Designing a nanobody against a Ras-associating domain protein from Biomphalaria

This site asks a binder to do two kinds of chemistry side by side. It presents a cluster of aspartates, which are costly to take out of water unless they receive hydrogen bonds or a countercharge, next to leucines and valines, which favor nonpolar company. The target is a Ras-associating domain-containing protein from the snail Biomphalaria, possibly just one domain of it, and the binder is a nanobody. All structures and outcomes here come from computation, with no experimental measurement behind them.

Target sequence: MADISRAEASKDGHIAARIIYPNGSQLKKQLPLVDRDGDDMTYGEIKKNLLAEQEPGLDPKSYYLVLIEENNCIMPDDAYIVDSLQQLLLKTPPTFTFQRK

Starting nanobody: QVQLQESGGGLVQAGGSLRLSCAASGNISSILGMGWYRQAPGKERELVASIILDVSITYADSVKGRFTISRDNAKNTVYLQMNSLKPEDTAVYYCAARLYGSGGGKFNGVEAYGYWGQGTQVTVSS

This is the structural model for those sequences.
């Protein structure tokens, strides 16, 4: 774990993260920097996609996506993951979870 | 403020190689990524290659397999190794820097890059 530097985060435009879902499951995911249209990826779309994959019955609008290692900092839906990269790459890996609104 | 200084351009025969360098100075800690764009006469400026921290490297399809972007963090310098050069690669090559807080557009769009070098001419003769 100590030797897992920024290299694990880099997979051709993705950053590795651990995701803790509302149902308690924990999975490693590769979070994209870019959406399908070539635009900067937002945390709102990341949140929507993560829930759709693992808990499709949940409404993404009912949850905040939060970064645990930064005191459960809320990732605003309209913020871009590229603008967080310096902080995210300091984690091995960063951990996101969901807080009910 | 970020300043970018390109070097390494010149005249080379087809099939040859060149290595471009771009040294960054000023507020280095604000740099999210760097890239190379090129502009041939009468054409739009186009992406050649970009490198975003340690997480994303992108190449234009026309240069994949021939060009390699790399970075030396100790020197705050980005390189473009250009091999198997063709006359179609003739252009002014520009170094560009993307800063944190620039999100909201195309990931590799020119508008995402707020700082640009003066350009260095690359001419590939047949």
């Amino acid at each position: 774990m100590a030797d897992i530097s920024r290299a694990e985060a880099s997979k051709d435009g993705h950053i590795a993260a651990r995701i803790i879902y509302p149902n308690g499951s924990q999975l490693k995911k590769q979070l994209p920097l870019v959406d399908r249209d070539g635009d900067d990826m937002t945390y709102g779309e990341i949140k929507k996609n993560l829930l759709a994959e693992q808990e499709p019955g949940l409404d993404p609008k009912s949850y905040y996506l939060v970064l645990i290692e930064e005191n459960n900092c809320i990732m605003p839906d309209d913020a871009y993951i590229v603008d967080s990269l310096q902080q995210l790459l300091l984690k091995t890996p960063p951990t996101f979870t969901f807080q009910r609104k | 403020q970020v300043q970018l200084q390109e070097s390494g351009g010149g005249l080379v025969q087809a099939g040859g190689s060149l290595r471009l360098s771009c040294a960054a100075s000023g507020n280095i800690s604000s740099i999210l990524g760097m890239g190379w764009y090129r502009q041939a006469p009468g054409k739009e400026r186009e992406l050649v290659a970009s490198i975003i921290l340690d997480v994303s490297i992108t190449y234009a399809d026309s240069v994949k397999g021939r060009f390699t972007i790399s970075r030396d963090n100790a020197k705050n310098t980005v390189y473009l190794q250009m091999n198997s050069l063709k006359p179609e690669d003739t252009a002014v090559y520009y170094c560009a820097a993307r800063l944190y807080g620039s999100g909201g557009g195309k990931f590799n769009g020119v508008e995402a890059y707020g700082y640009w070098g003066q350009g260095t001419q690359v001419t590939v003769s047949s």

Numbering runs sequentially along each chain and follows no antibody scheme. On the target, a loop carries D37, G38, D39 and D40, with L33 and V34 just before them, and a helical stretch carries V82, D83, L85, Q86 and L89. The nanobody meets these through L32 in CDR1, L53 and V55 in CDR2, and a glycine-rich run of CDR3 from R98 to F107. Every substitution is in the nanobody, and each variant is built on and compared with the running best, initially the starting design.

G103I scores far below the running best. G103, in CDR3, hydrogen-bonds through its backbone to the target's D83, and with isoleucine the model finds no reliable pose. Glycine permits close approaches and backbone angles that a branched residue resists, which may be what this bond requires.

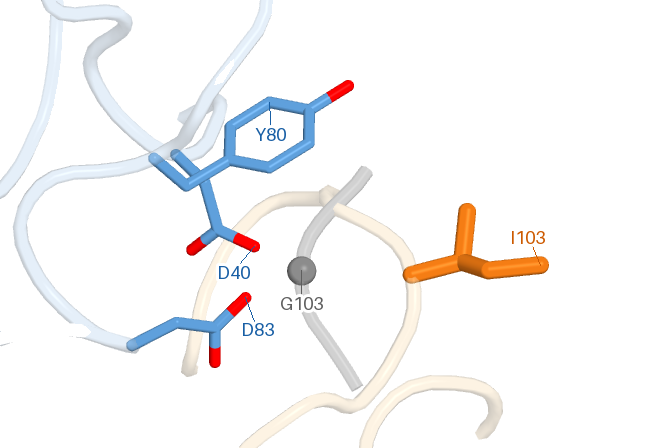
G103I laid onto the earlier pose near the target's D40, Y80 and D83, with the old side chain gray, the new one orange and target residues blue. Throughout, dashed lines are the polar contacts of just the one model drawn; some don't hold up in repeat predictions, and the text doesn't count them.

V55F is predicted to diminish binding sharply. In CDR2, V55 rests against the target's S10, L33 and L89 and makes a backbone hydrogen bond with G13. Phenylalanine is also nonpolar, yet the complex becomes uncertain, suggesting that a rigid ring is too large for the space.

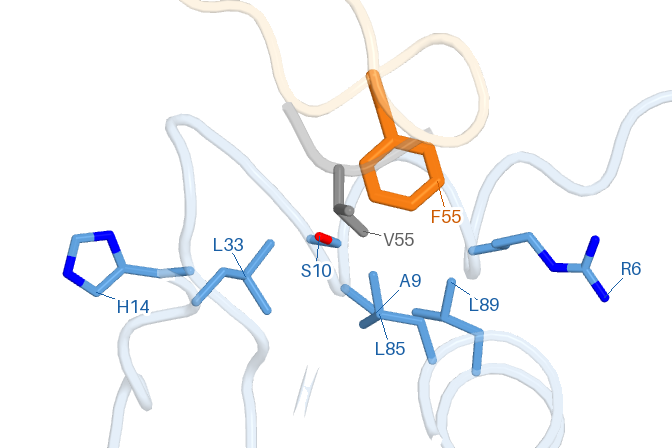
V55F among the target's S10, H14, L33, L85 and L89.

With G104A, predicted affinity falls steeply. The backbone of G104 hydrogen-bonds to the target's D40, and the alanine variant cannot be placed with confidence. Since only a methyl group is added, the likely cause is a very tight fit or a turn that needs glycine.

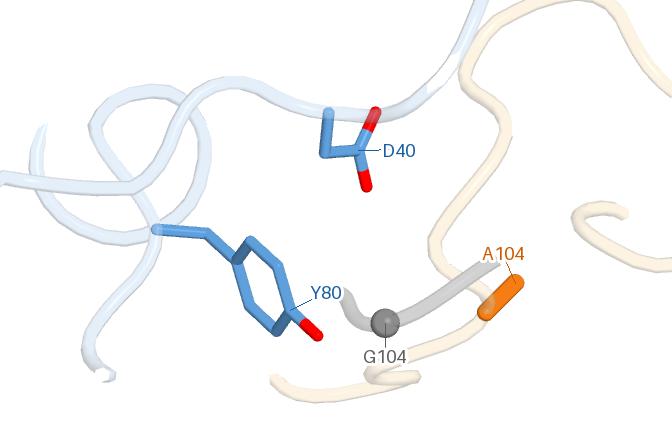
G104A beside the target's D40 and Y80.

D54N/Y100F is much less likely to bind, by the model. D54 in CDR2 only grazes the target's S10, while Y100 in CDR3 lies against D83 and Q86 on the helix. One substitution removes a charge and the other a hydroxyl. No dependable pose results, and either could be responsible.

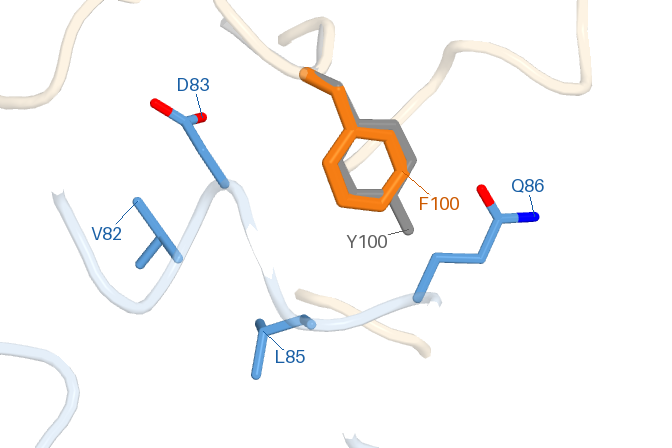
Y100F laid onto the earlier pose near the target's V82, D83, L85 and Q86.

L32H makes the modelled interaction far weaker. L32 reaches from CDR1 to the target's V82 and L85, and histidine yields no convincing complex. Its polar ring nitrogens would probably find poor partners among these hydrocarbon side chains.

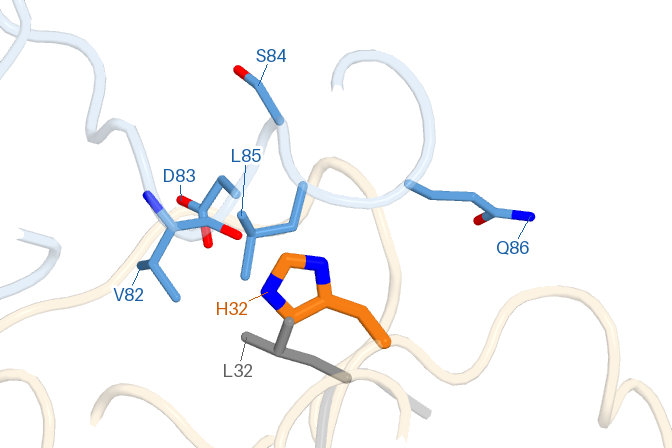
L32H next to the target's V82, L85 and Q86.

R98Y/S102K scores well below the running best, by a large margin. R98 in CDR3 forms a salt bridge with the target's D40, whereas S102 merely brushes D40 and D83. The binding mode is now unresolved. Tyrosine cannot supply the charge, which is a plausible cause, but the added lysine may also interfere.

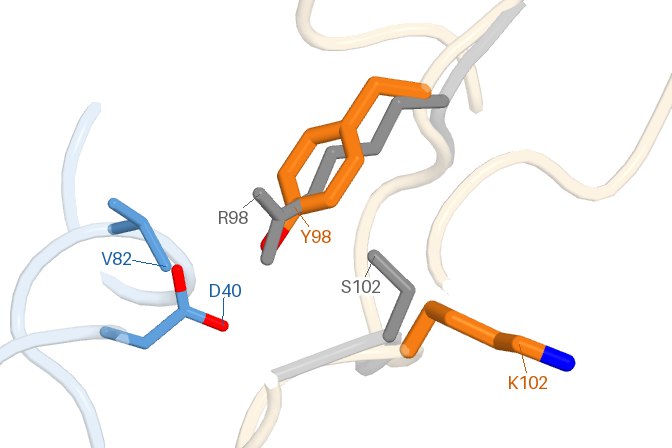
R98Y/S102K laid onto the earlier pose near the target's D40 and V82.

For G103D/K106R, predicted affinity falls a long way. Besides the G103 bond to the target's D83, this pair involves K106, which lies along D39, forms a salt bridge with it and hydrogen-bonds to the backbone of D37. Neither new residue can be reliably located. Arginine keeps the charge but changes its shape, while aspartate brings a side chain and a negative charge close to target carboxylates; their effects cannot be separated.

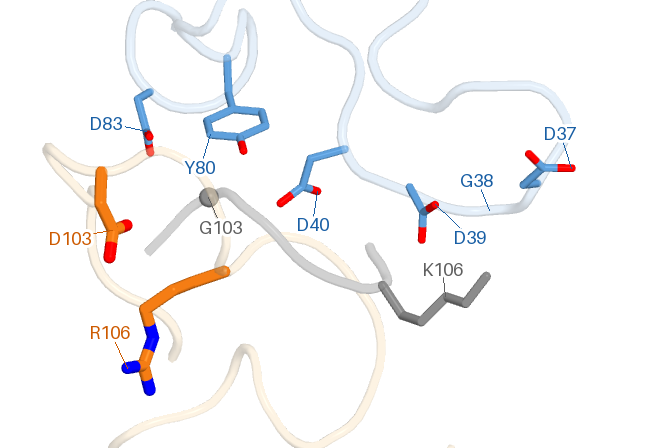
G103D/K106R laid onto the earlier pose near the target's D37, D39, D40 and D83.

S102T leaves predicted affinity about the same. Like serine, threonine has only glancing contact with the target's D40 and D83, so its extra methyl appears to have little to do. Elsewhere, the nanobody's V55 loses its backbone bond with G13. The starting design remains the running best.

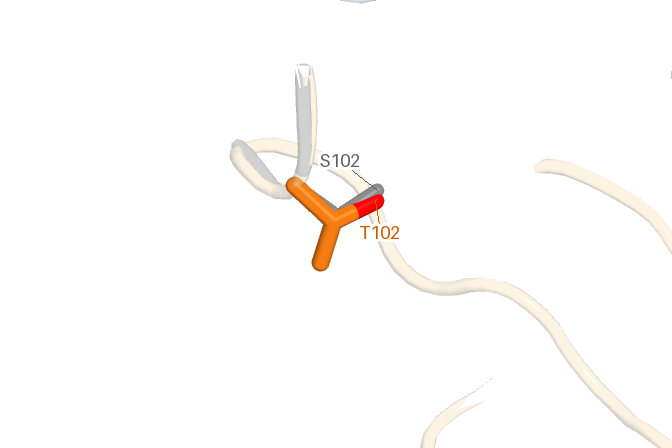
S102T, with no target residue close enough to be drawn.

V55L is predicted to boost binding. Leucine keeps the backbone bond with the target's G13 and the contacts with L33 and L89, and exchanges S10 for L85. One more carbon apparently lets it reach further into the leucine cluster without the bulk of phenylalanine. This variant becomes the running best.

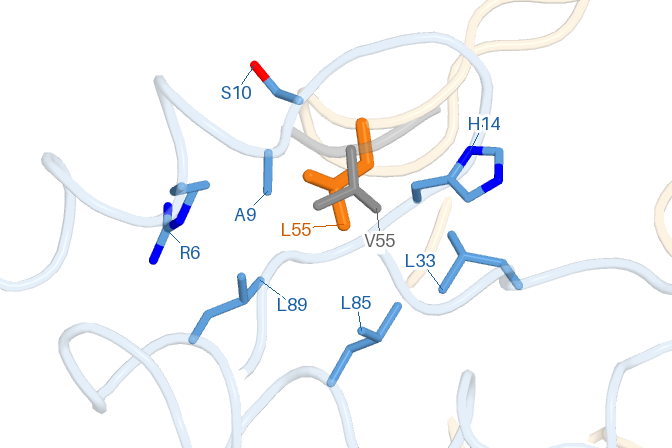
V55L among the target's S10, L33, L85 and L89.

With L55A, the modelled interaction gets much weaker. Alanine is too short to span the target's L33, L85 and L89 as leucine does, and no trustworthy pose remains. Together, the variants at 55 suggest a size window, in which valine serves, leucine fits better, and alanine and phenylalanine lie outside.

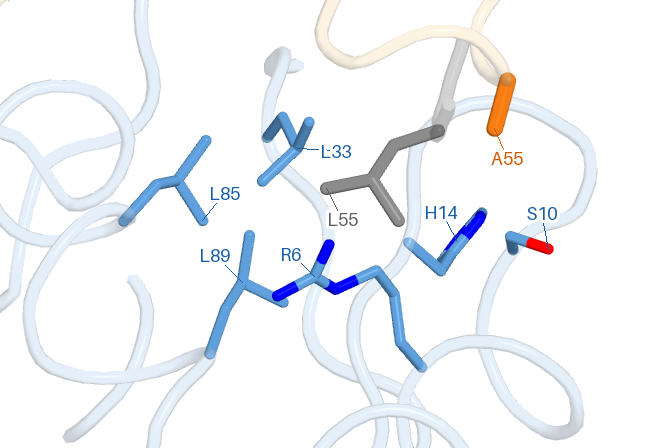
L55A laid onto the earlier pose near the target's L33, L85 and L89.

G105K/F107L scores below the running best. K105 retains glycine's backbone-to-backbone bond with the target's D40 and adds one from its backbone to the D40 side chain, while the nanobody's Y100 gains contact with L85. F107 had covered the target's L33, V34 and V82; leucine reaches only V34, though the backbone bond with G38 survives. The lost nonpolar contact may outweigh the gains, but neither substitution is tested alone.

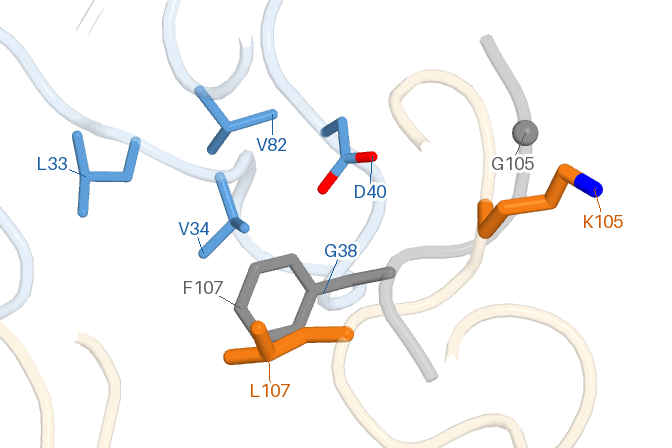
G105K/F107L near the target's L33, V34, G38, D40 and V82.

S56A/G105N is more likely to bind, by the model. In CDR2, S56 skims the target's G13, and alanine skims K11 and G13. N105 keeps the backbone pairing with D40 and, like lysine, adds a bond from its own backbone to that carboxylate. The nanobody's Y100 gains L85 but loses D83, and its L32 loses V82. The added bond may help, although the credit belongs to the pair. Both substitutions pass into the running best.

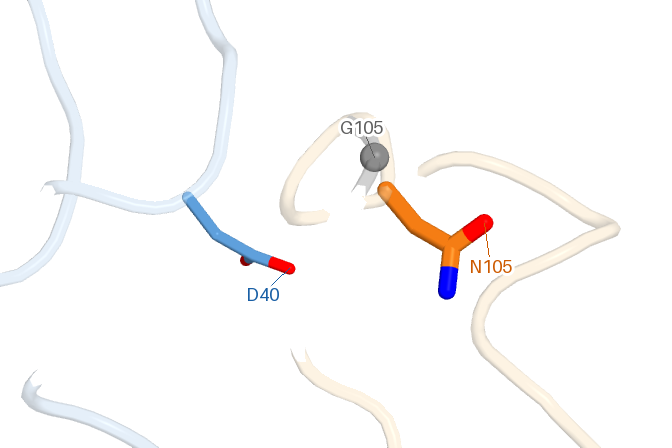
G105N beside the target's D40, with the old binder laid onto the new pose.

Y59V/S102R is predicted to diminish binding greatly. In the running best, Y59 in CDR2 hydrogen-bonds to the backbone of the target's E8, and the backbone of S102 now bonds to D83. The variant has no settled pose. Valine cannot replace the tyrosine hydroxyl, and arginine may crowd the CDR3 turn, so either could explain the result.

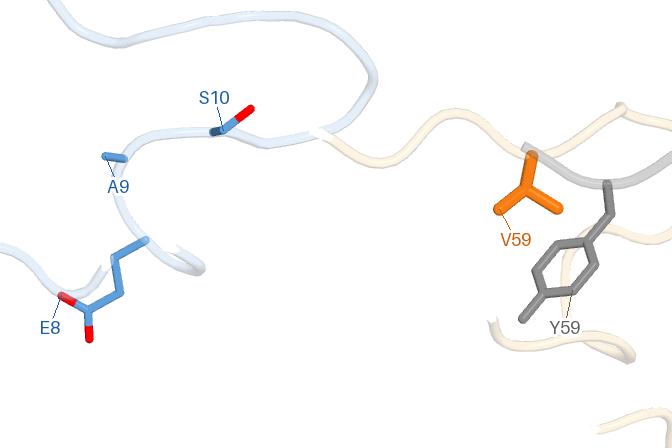
Y59V near the target's E8, A9 and S10.

Y100R scores far below the running best. The ring of Y100 lies on the target's L85 and Q86, and arginine leaves the complex poorly defined. A positive charge might seem attractive near D83, but this position appears to benefit more from a flat surface against the helix.

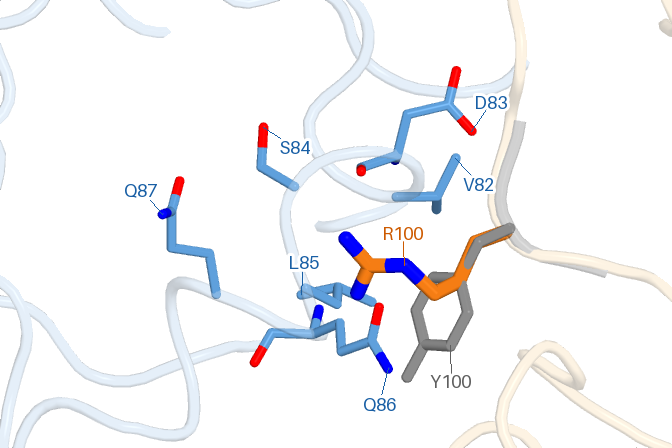
Y100R laid onto the earlier pose near the target's D83, L85 and Q86.

With I57T/Y59W, predicted affinity falls heavily. I57 in CDR2 pairs its backbone with that of the target's K11, and Y59 bonds to E8. Threonine is smaller and more polar than isoleucine, while tryptophan is bulkier than tyrosine and lacks its hydroxyl. No credible pose emerges. Both variants that replace Y59 fare badly, but each carries another substitution, so its importance stays unproven.

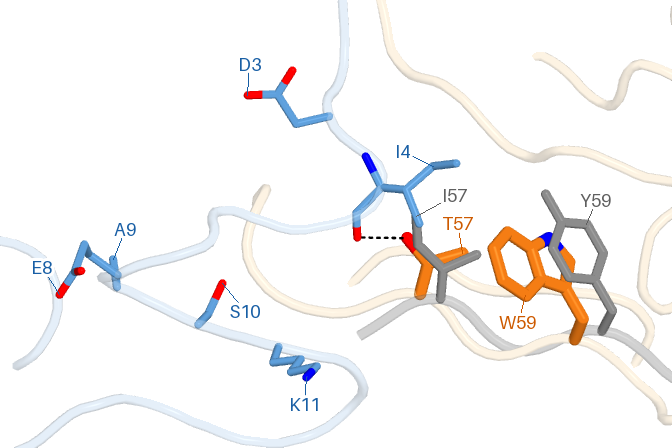
I57T/Y59W near the target's E8, A9, S10 and K11.

R98K is far less likely to bind, by the model. Lysine preserves the charge that R98 offers the target's D40, yet the nanobody is no longer confidently placed. Charge alone therefore seems insufficient: arginine reaches further, and its flat guanidinium group can engage both oxygens of a carboxylate.

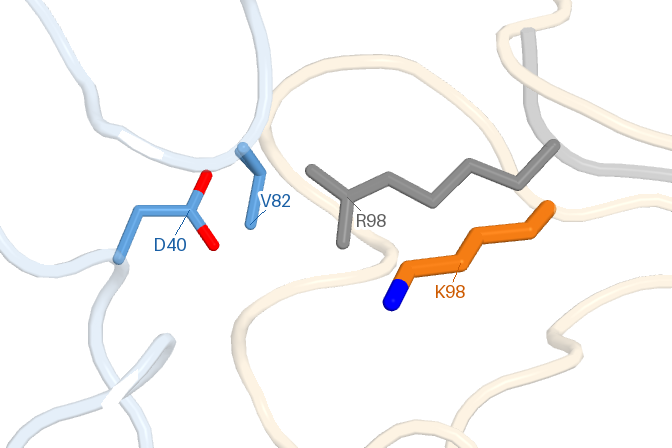
R98K near the target's D40 and V82.

F107I greatly weakens the modelled interaction. Phenylalanine spreads across the target's L33, V34 and V82 while its backbone bonds with G38, and isoleucine gives no secure pose. It is nonpolar too, but smaller and branched next to the backbone, so it probably neither covers the patch nor suits the loop's shape.

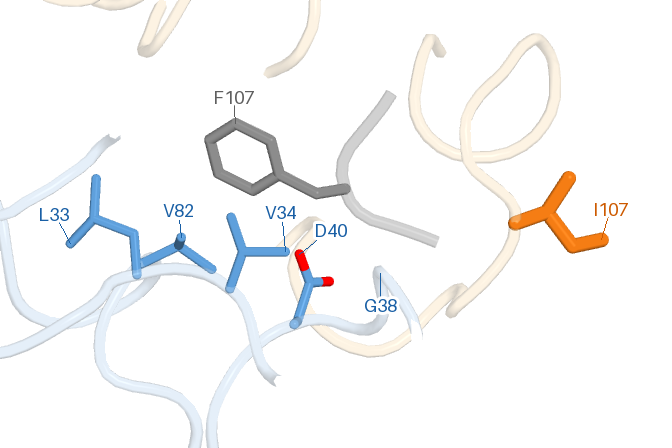
F107I laid onto the earlier pose near the target's L33, V34, G38 and V82.

L53E is predicted to boost binding. In CDR2, glutamate lies against the target's L85 and L89 just as leucine did, presumably using its methylene groups while the carboxylate faces water. Elsewhere, the nanobody's L32 regains V82, L55 adds I15, and Y100 regains D83. The contacts at 53 do not explain the gain, which may reflect a small resettling of the interface. This variant becomes the running best.

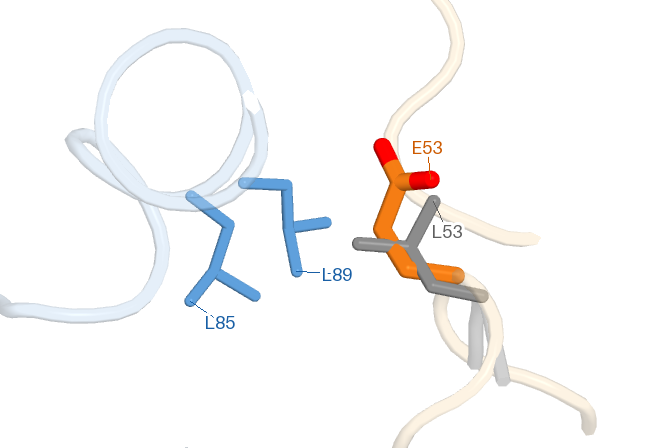
L53E beside the target's L85 and L89.

F107P scores far below the running best. Proline sits against the target's G38, D39 and D40, giving up L33, V34 and V82, and it has no amide hydrogen to donate; the backbone bond with G38 disappears. The nanobody also loses the backbone pairing of N105 with D40 and, over in CDR2, the D54 hydrogen bond and I57 side-chain contact with K11. The spread of these losses suggests that F107 helps seat the whole binder.

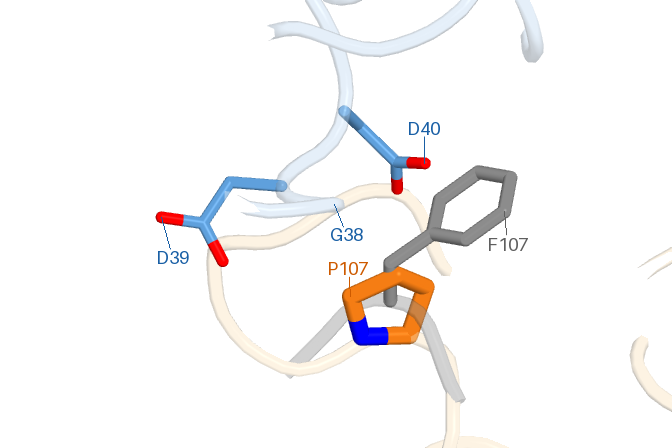
F107P near the target's G38, D39 and D40, with the old binder laid onto the new pose.

The best design overall carries L53E/V55L/S56A/G105N. It scores far above the starting nanobody, and its interface is predicted with confidence.

Final nanobody: QVQLQESGGGLVQAGGSLRLSCAASGNISSILGMGWYRQAPGKERELVASIIEDLAITYADSVKGRFTISRDNAKNTVYLQMNSLKPEDTAVYYCAARLYGSGGNKFNGVEAYGYWGQGTQVTVSS

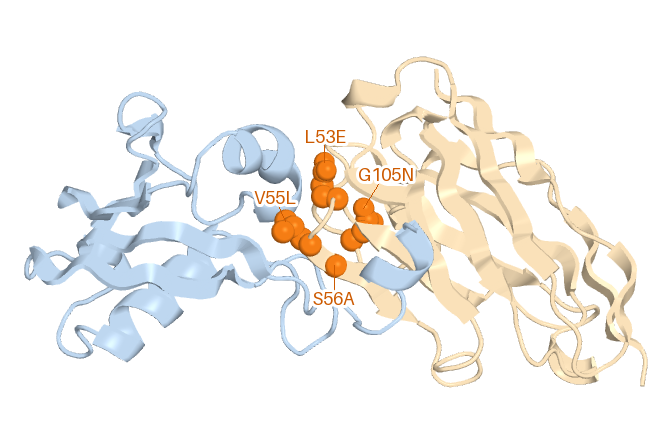
The final complex, with the target pale blue, the nanobody pale orange and the side chains that differ from the start as orange spheres.

For the target's nonpolar surface, the predictions favor side chains of closely matched size and shape. Binder position 55 does best with leucine, against I15, L33, L85 and L89. Position 107 favors phenylalanine over L33, V34 and V82, position 32 leucine on V82 and L85, and position 100 tyrosine along the helix from D83 to Q86. Position 53 touches target leucines too, yet glutamate is preferred there to leucine.

For the aspartates, the predictions favor arginine at binder position 98 facing D40, and a CDR3 backbone that bonds to D83 through residues 101 to 103 and to D40 through 104 and 105. Glycine is worth keeping at 103 and 104, whereas 105 accepts asparagine, favored together with alanine at 56. K106 pairs with the target's D39 in the final model, though it is never varied alone, and CDR2 adds backbone bonds with K11 and G13.

The predictions argue against added bulk at binder positions 103 and 104, a ring or a very short side chain at 55, histidine at 32, and smaller aliphatic residues or proline at 107. They also discourage relying on positive charge merely because the site is acidic: lysine at 98 and arginine at 100 are both computed to weaken binding greatly.